# Optimizing a VH/VL binder against a Chitinophaga depolymerase, swap by swap

Target, poly(3-hydroxyalkanoate) depolymerase from Chitinophaga (possibly one domain of it): MIRELPVIKCLVFMTTTEIFRLLVINLSEIIPYAGDKEIDRSDMLSPLGADSIGRAILIEKTLEDLHLNVPRPEFHSATNLGELADLFYERYTATHTITVT

Starting antibody Fv, VH then VL: VH: EVQLVESGGGVVQPGRSLRLSCAASEFTFSSYLMHWVRQAPGKGLEWVALIFASGAFQYYADSVKGRFTISRDNSKNTLYLQMNSLRAEDTAVYYCARDEEIEGSYRWTMDVWGQGTTVTVSS VL: EIVMTQSPAFMSATPGDKVNISCKASQDIGIALNWYQQKPGEAAIFIIQEATNRLPGISPRFSGSGYGTDFTLTINNIESEDAAYYFCLQNILLPLTFGGGTKVEIK

Co-folded model of the target and the binder:
């Protein structure tokens, strides 16, 4: 039996918005206070209650979720959740991008 | 106008399975995160599950985790809820709801709801 | 999980009344609260976004207020068509959670 070529079309790349949502969900599992205020892109992890260990756990969980093999120090430049999402998006698209000509 | 239409409800015995469908029209289904929400007779609403627009991630209420599976077929503009090992407490009207993507937003909207489909689980 | 406590569970109003429905969150949710209207056997209708923002097409008789943990839906000059089940939703933390709802009847 010949498998029909378009039967499974599951290659959908996540958007920055979806990556941000993933970060917020993961953060809420790490620190209970993450859900007690409106969370937006400008929020910094430390005022939300994440210390350096919490930040490391968040990054590791998100790397695992996105199947990224990227060292955690590459995310040190992010000063807020939005910048962190943008860095994850950049690495995610670099890993899943084929050369476009 | 934007429409969501649920189907697949019915009367089943405990331990059996049902699959619900939610047909979407008049919007770009593949751009929206989707939810299932249920309302037991005479009770308030309970969030059941969500699935990302890409289908990459799913999240479930503890009451259904391990028994229910949310999925989507973006080529058919259809959302699904596979309900296994049904219990009497799963008896409810099941609604699908879309979540409008707002640029720069990280809050859930549930802006458009279906009319619901009824699931009755009884011996 | 964030517990949403809604009151009253039931109220009866006379046309022209001002009605207040309260929703209280178990923790600070900022403005992350939506209000919905649901008539029997119908899809819920989104009426107030983010505590205060009335959606397009929603009567100006509806208004929302509150921040943090205490929120109010106000129906000014209530009409018979406003008889419905009203509920709030906190929309920032999974699992998403709803208030228990308020059934409003019009005499």
């Amino acid at each position: 039996m010949i498998r029909e070529l378009p039967v499974i079309k599951c290659l959908v790349f996540m958007t920055t918005t979806e990556i941000f949502r993933l970060l917020v969900i993961n953060l809420s599992e790490i620190i209970p206070y993450a859900g007690d205020k409106e969370i937006d892109r400008s929020d910094m992890l430390s005022p939300l209650g994440a210390d350096s260990i919490g930040r490391a756990i968040l990054i590791e969980k998100t790397l695992e979720d996105l199947h990224l093999n990227v060292p955690r120090p590459e995310f040190h430049s992010a000063t807020n959740l939005g910048e962190l999402a943008d860095l994850f998006y950049e690495r995610y698209t670099a890993t899943h991008t084929i050369t476009v000509t | 106008e934007v429409q969501l239409v649920e189907s697949g409800g019915g009367v089943v015995q405990p331990g059996r399975s049902l699959r619900l469908s939610c047909a979407a029209s008049e919007f770009t289904f593949s751009s929206y995160l989707m939810h299932w929400v249920r309302q037991a007779p005479g009770k308030g609403l309970e969030w059941v599950a969500l699935i990302f627009a890409s289908g990459a991630f799913q999240y479930y209420a503890d009451s259904v985790k391990g028994r229910f599976t949310i999925s989507r077929d973006n080529s058919k503009n259809t959302l699904y809820l596979q309900m296994n090992s049904l219990r009497a407490e799963d008896t409810a009207v099941y609604y699908c709801a879309r979540d409008e993507e707002i640029e720069g937003s990280y809050r859930w909207t549930m802006d458009v709801w279906g009319q619901g489909t009824t699931v009755t689980v009884s011996s | 999980e964030i517990v949403m406590t809604q009151s009253p569970a039931f109220m009866s109003a006379t046309p022209g009344d001002k009605v207040n429905i309260s929703c209280k969150a178990s923790q600070d949710i900022g403005i992350a609260l939506n209000w919905y209207q649901q008539k029997p056997g119908e899809a819920a209708i989104f009426i107030i976004q983010e505590a205060t923002n009335r959606l397009p097409g929603i009567s100006p008789r509806f208004s929302g207020s509150g921040y943090g943990t205490d929120f109010t839906l106000t129906i000014n000059n209530i009409e018979s068509e406003d008889a419905a089940y009203y509920f709030c939703l906190q929309n920032i933390l999974l699992p998403l959670t709803f208030g228990g709802g308020t059934k409003v009847e019009i005499k």

Residues are numbered sequentially along each chain as shown, so these are not standard antibody numbers. Nothing here was measured: the structures are computed models, and the outcomes are predictions drawn from them. Whether any of these designs really binds is unknown.

The site on the target combines a loop (L11 to T15), the helix that follows it (T17 to S28) and a second loop (G35 to R41). It is a mixed surface. M14, L22 and I25 offer greasy contact, E18, D36 and E38 are acidic, and R21 is a basic residue in the middle of the helix.

In the starting model, VH did most of the work. In CDR-H2, F52 and F57 lay against M14, with F52 also reaching I25 and F57 reaching L22 and D65. A53 and S54 hydrogen-bonded to E18. In CDR-H3, D99 formed a salt bridge with target R21, W108 covered R21 and I25, and Y106 sat against E38 and I39. VL added lighter contacts around G35, D36 and I25.

## VH R107→M with VL D28→E

When VH R107→M and VL D28→E were introduced together, the complex with the target was predicted to be weaker. The best design so far remained the starting one.

R107, in CDR-H3, had only marginal contact with target R21 and E38, and M107 had no more. In CDR-L1, D28 rested on target D36, and so did E28. VH F52 picked up contact with L22. One possible reason is that methionine gave up a positive charge near acidic E38, but the two swaps were never separated.

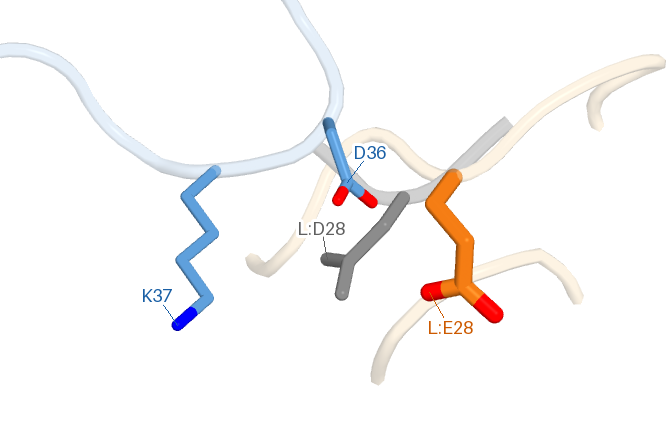
VL D28→E near target D36 and K37, with the old side chain in gray, the new one in orange and the target's residues in blue. In every panel, a dashed line is a polar contact in that particular model; the text counts only contacts that most of the models share.

## VL I29→R

With VL I29→R applied, contact with the target was predicted to persist about unchanged, so the swap was not kept.

I29 sits in CDR-L1 and had only brushed G35 and D36. R29 hydrogen-bonded to the backbone of D36, and VL I92 gained contact with E38. On the VH side, E101 gained a hydrogen bond to T15, but S54 lost its hydrogen bonds to E18 and A56 lost M14. The gains and losses may roughly have cancelled out.

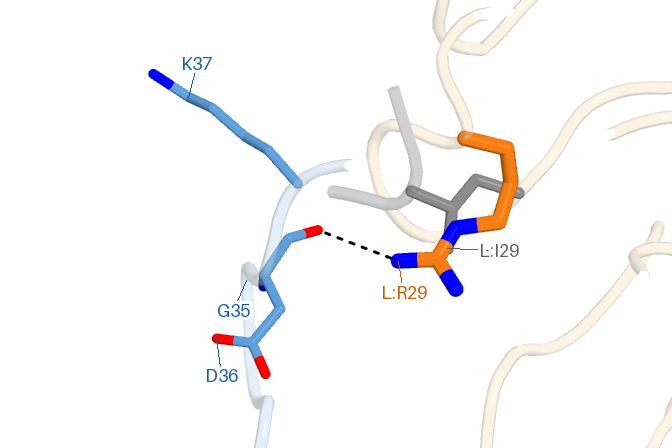
VL I29→R beside target G35, D36 and K37.

## VH S54→R with VH R107→Q

Following VH S54→R and VH R107→Q, the complex with the target was predicted to be less stable. The starting design still stood.

S54, in CDR-H2, had hydrogen-bonded to E18 through both its backbone and its side chain. R54 lost those bonds and lay against F13 instead. Q107 made a backbone hydrogen bond to R21, where R107 had made only slight contact. Elsewhere, VH L33 reached E18 and VL I92 reached E38, while VH F52 let go of I25. As with methionine, glutamine lacks the positive charge that could suit E38. That may have contributed, but the pair cannot be split.

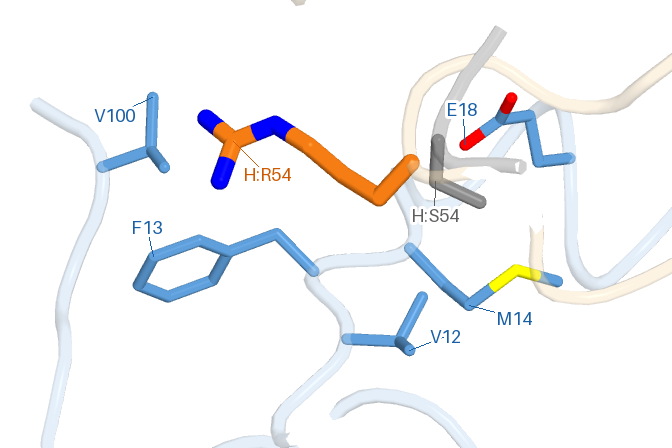
VH S54→R and the target residues around it, V12, F13, M14, E18 and V100.

## VH A53→R with VH F57→L

When VH A53→R and VH F57→L were introduced, the complex with the target was predicted to be tighter. Both were carried forward in the new best design so far.

A53, in CDR-H2, had offered E18 only a backbone hydrogen bond. R53 kept that bond and added side-chain contact and a salt bridge. L57 held the same three neighbors as F57 had: M14, L22 and D65. The binder also shifted on the target. S54 lost its hydrogen bonds to E18 and A56 lost M14, while L33 reached E18, E101 hydrogen-bonded to T15, and the G104 backbone bonded to T17. Opposite charges at R53 and E18 are a likely help, though this result alone doesn't divide the credit between the swaps.

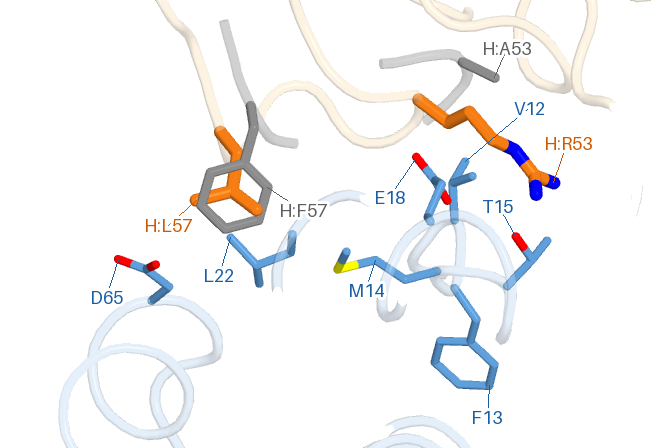
VH A53→R and VH F57→L near target V12, F13, M14, T15, E18, L22 and D65.

## VH R107→K

With VH R107→K applied, contact with the target was predicted to strengthen. K107 joined R53 and L57 in the best design so far.

After the earlier shift, R107 was no longer marginal: it had a backbone hydrogen bond to R21 and a salt bridge with E38. K107 kept both and rested more closely on E38. Around it, VH F52 gained L22, VL Q27 gained contact with D36 while losing a hydrogen bond to the G35 backbone, and the VL I31 backbone bonded to E38. Lysine keeps the positive charge that E38 seems to favor. Why it should beat arginine is less clear from the contacts.

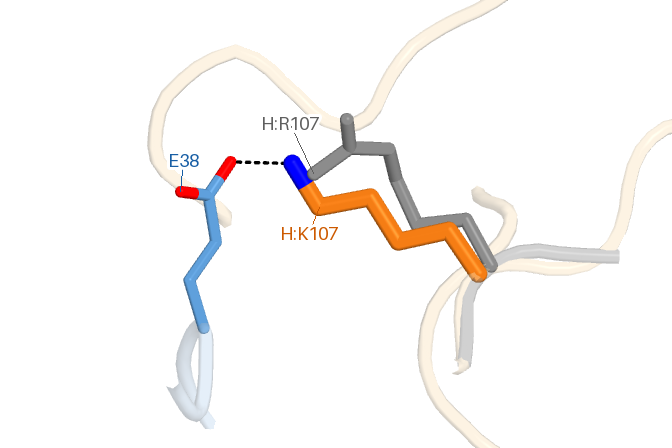
VH R107→K facing target E38.

## VH D99→N with VH S105→P

Following VH D99→N and VH S105→P, the complex with the target was predicted to be far less stable. Neither was kept.

D99, in CDR-H3, had held target R21 through a salt bridge, and N99 had no lasting contact with the target. S105 had only grazed T17, F20 and R21, whereas P105 leaned on D40. I102 gained contact with R21, but E101 lost T15 entirely and F52 lost L22. Asparagine has no negative charge to pair with R21, which probably hurt, though the proline may share the blame.

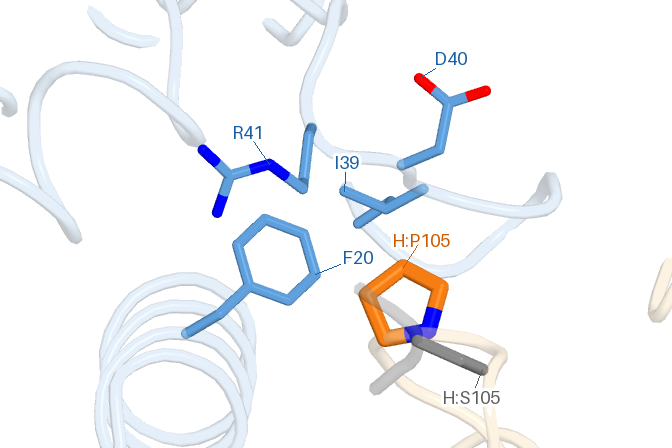
VH S105→P near target F20, I39, D40 and R41.

## VH S105→G

When VH S105→G was introduced alone, the complex with the target was predicted to be weaker. S105 stayed in the best design so far.

G105 made the same slight contacts with T17, F20 and R21 as the serine had. The differences were in its surroundings: F52 lost L22, the G104 backbone lost its hydrogen bond to T17, and Y106 lost contact with R21. Glycine has no side chain, so the smaller residue may have left its neighbors less well supported.

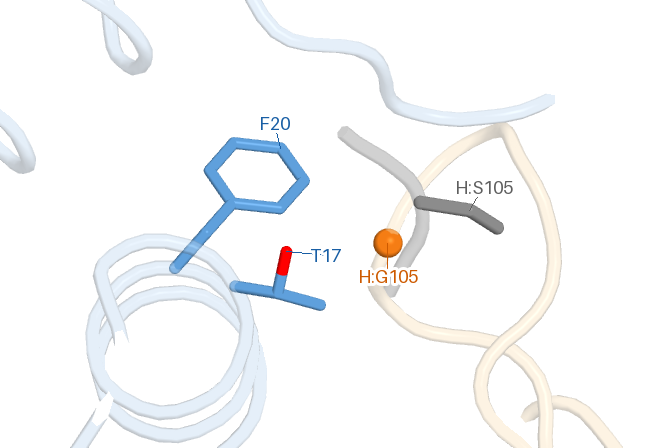
VH S105→G beside target T17 and F20.

## VH L33→Q

With VH L33→Q applied, contact with the target was predicted to strengthen. Q33 was carried forward alongside R53, L57 and K107.

L33, in CDR-H1, had rested on E18, a greasy side chain against a charged one. Q33 kept that contact, extended it to R21, and hydrogen-bonded to both. The Y106 backbone also bonded to R21, while Y106 gave up contact with E38 and G104 lost its bond to T17. A polar, uncharged side chain plausibly suits a spot between an acid and a base.

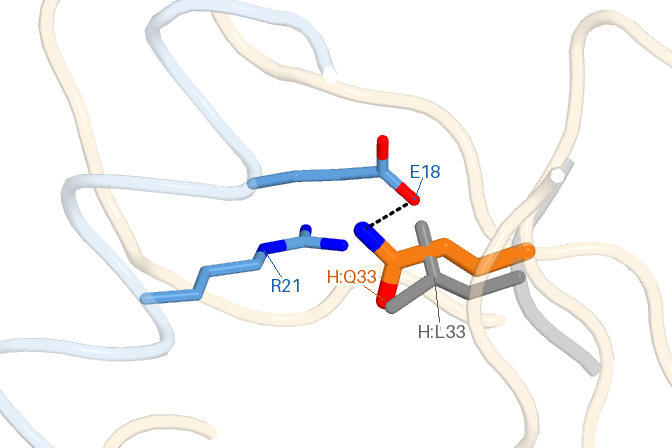
VH L33→Q between target E18 and R21.

## VL I31→S

Following VL I31→S, the complex with the target was predicted to be about equally stable. The best design so far kept I31.

This CDR-L1 residue met E38 through a backbone hydrogen bond, and S31 made the same bond. VL E50 came near E38, putting two negative charges close together. Since the recorded contact came from the backbone, the side chain probably mattered little.

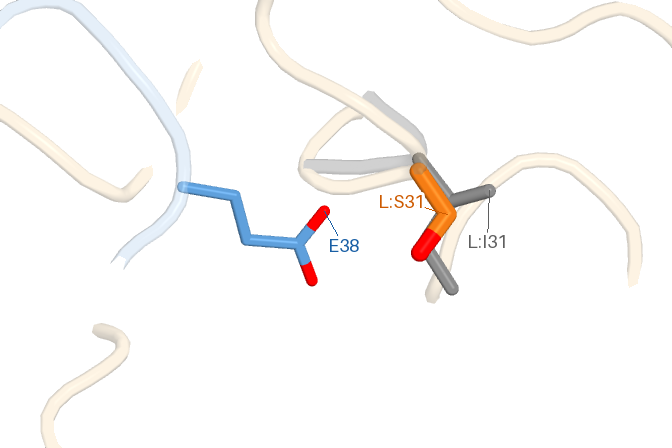
VL I31→S near target E38.

## VH R53→E

When VH R53→E was introduced, the complex with the target was predicted to be far weaker. R53 stayed.

By now R53 lay along T15 and E18, with its backbone still bonded to E18. E53 kept the backbone bond but brought a negative charge up to the acid. The binder shifted again: S54 regained its hydrogen bonds to E18 and A56 regained M14, but Q33 lost its contact with E18 and everything it had made with R21. Repulsion between E53 and E18 is the likely reason.

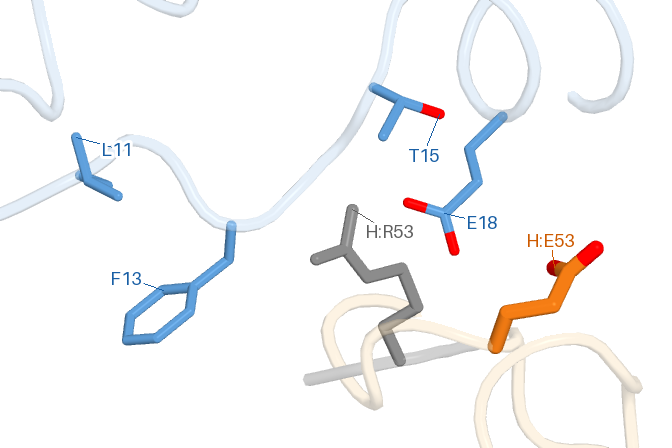
VH R53→E near target L11, F13, T15 and E18.

## VH R53→A

With VH R53→A applied, contact with the target was predicted to weaken sharply. R53 stayed once more.

A53 restored the starting residue, and with it only the backbone bond to E18. S54 and A56 again recovered their old contacts, yet Q33 came away from E18, D99 lost its salt bridge with R21, and E101 lost contact with T15. Alanine is small and uncharged, so it could not replace the arginine beside E18. This swap isolates position 53, at least with the other kept changes in place.

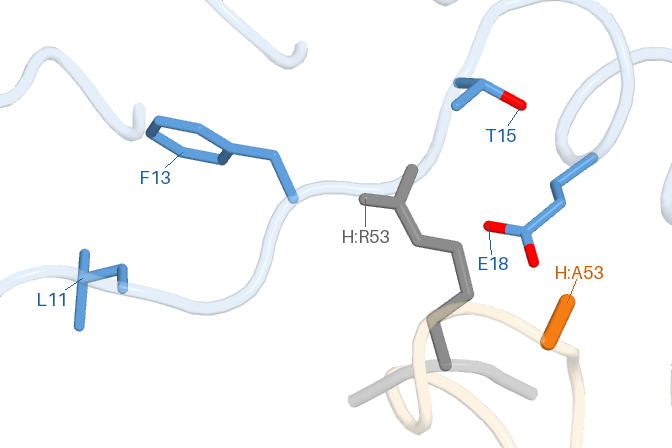
VH R53→A near target L11, F13, T15 and E18.

## VH E100→L

Following VH E100→L, the complex with the target was predicted to be about equally stable, and E100 was kept.

E100, in CDR-H3, had only slight contact with R21, and L100 had the same. The acid's charge was probably too weakly engaged with R21 for its loss to matter.

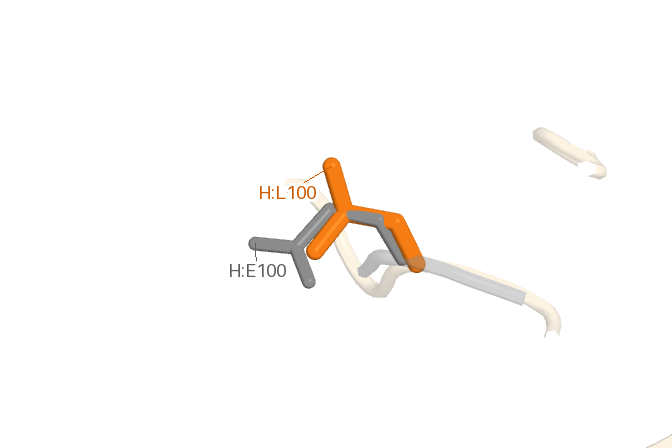
VH E100→L, with no target residue close enough to be drawn.

## VH E101→P

When VH E101→P was introduced, the complex with the target was predicted to be about the same. E101 was retained.

E101 had hydrogen-bonded to T15 and rested on T15 and T17, but it also sat close to E18, another negative charge. P101 kept only T17. Q33 lost its contact with R21, and VL E50 moved near E38. Relief from the charge clash may have offset the lost bond.

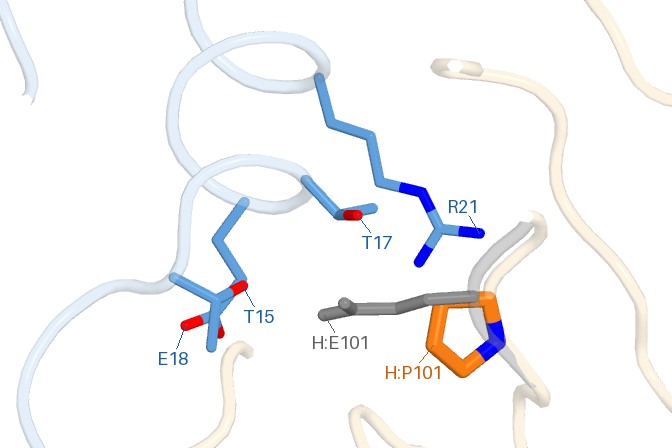
VH E101→P near target T15, T17, E18 and R21.

## VH S30→T

With VH S30→T applied, contact with the target was predicted to persist about unchanged. S30 stayed.

This CDR-H1 residue had only touched the edge of V12, and the slightly larger T30 rested on it more fully. That small greasy gain was apparently too minor to count.

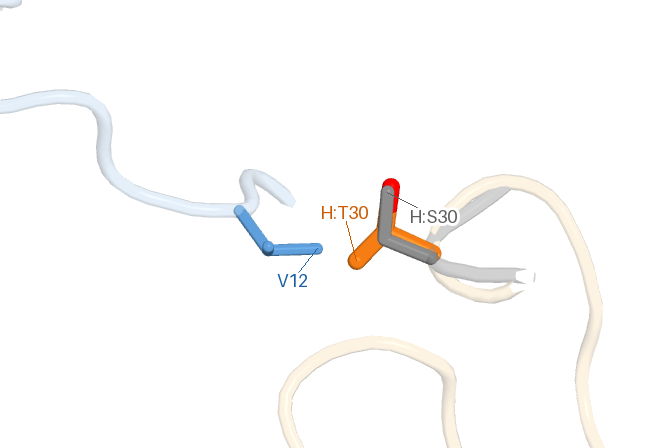
VH S30→T beside target V12.

## VH E101→T

Following VH E101→T, the complex with the target was predicted to be less stable, so E101 remained.

T101, like P101, kept T17 but lost T15 and the clash with E18. Q33 again lost contact with R21. This time the Y106 backbone also lost its bond to R21 and VL I2 lost D36, while G104 regained its bond to T17. The contacts don't clearly explain why threonine fared worse than proline.

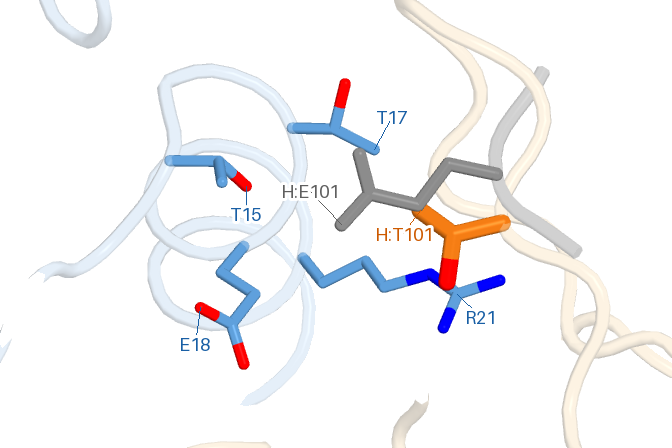
VH E101→T near target T15, T17, E18 and R21.

## The final design

The best design overall carried four VH swaps, L33→Q, A53→R, F57→L and R107→K, with VL unchanged. It was predicted to bind far better than the start.

Final VH and VL: VH: EVQLVESGGGVVQPGRSLRLSCAASEFTFSSYQMHWVRQAPGKGLEWVALIFRSGALQYYADSVKGRFTISRDNSKNTLYLQMNSLRAEDTAVYYCARDEEIEGSYKWTMDVWGQGTTVTVSS VL: EIVMTQSPAFMSATPGDKVNISCKASQDIGIALNWYQQKPGEAAIFIIQEATNRLPGISPRFSGSGYGTDFTLTINNIESEDAAYYFCLQNILLPLTFGGGTKVEIK

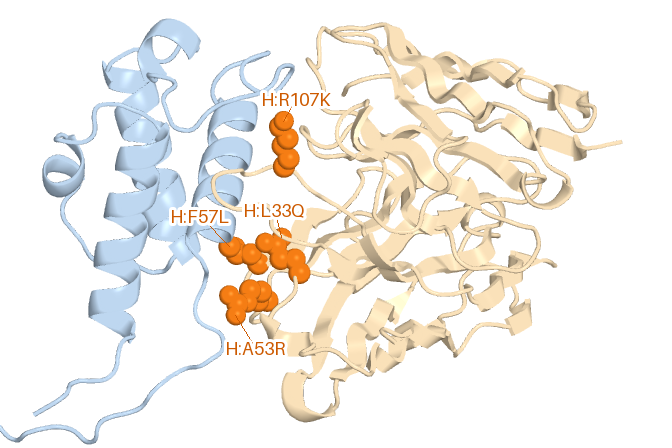
The whole final complex, with the target in pale blue, the binder in pale orange and the side chains that differ from the start as orange spheres.

## What this target wants from a binder

The predictions favor matching charge along the helix and the second loop. VH 53 has the clearest case: a long, positive side chain beside E18, with alanine and glutamate both predicted far worse. VH 107 also favors a positive charge near E38, and lysine was preferred to arginine. Methionine and glutamine fared worse there, but only alongside other swaps.

VH 33 favors a polar side chain able to hydrogen-bond with both E18 and R21. D99 is best left acidic to pair with R21, although its only replacement came with S105→P. S105 itself is worth keeping, since glycine alone was predicted to weaken the complex.

For greasy contact, leucine at VH 57 covers M14, L22 and D65 as phenylalanine did, but its own contribution was never isolated. F52, Y106 and W108 supply aromatic surface over the helix and were never varied. VH 30 and 100 and VL 29 and 31 look tolerant of the swaps tried, so they promise less. At VH 101 the choice matters, as proline was predicted neutral and threonine harmful.

Above all, avoid placing an acid at VH 53 against E18, and be wary of removing positive charge near E38.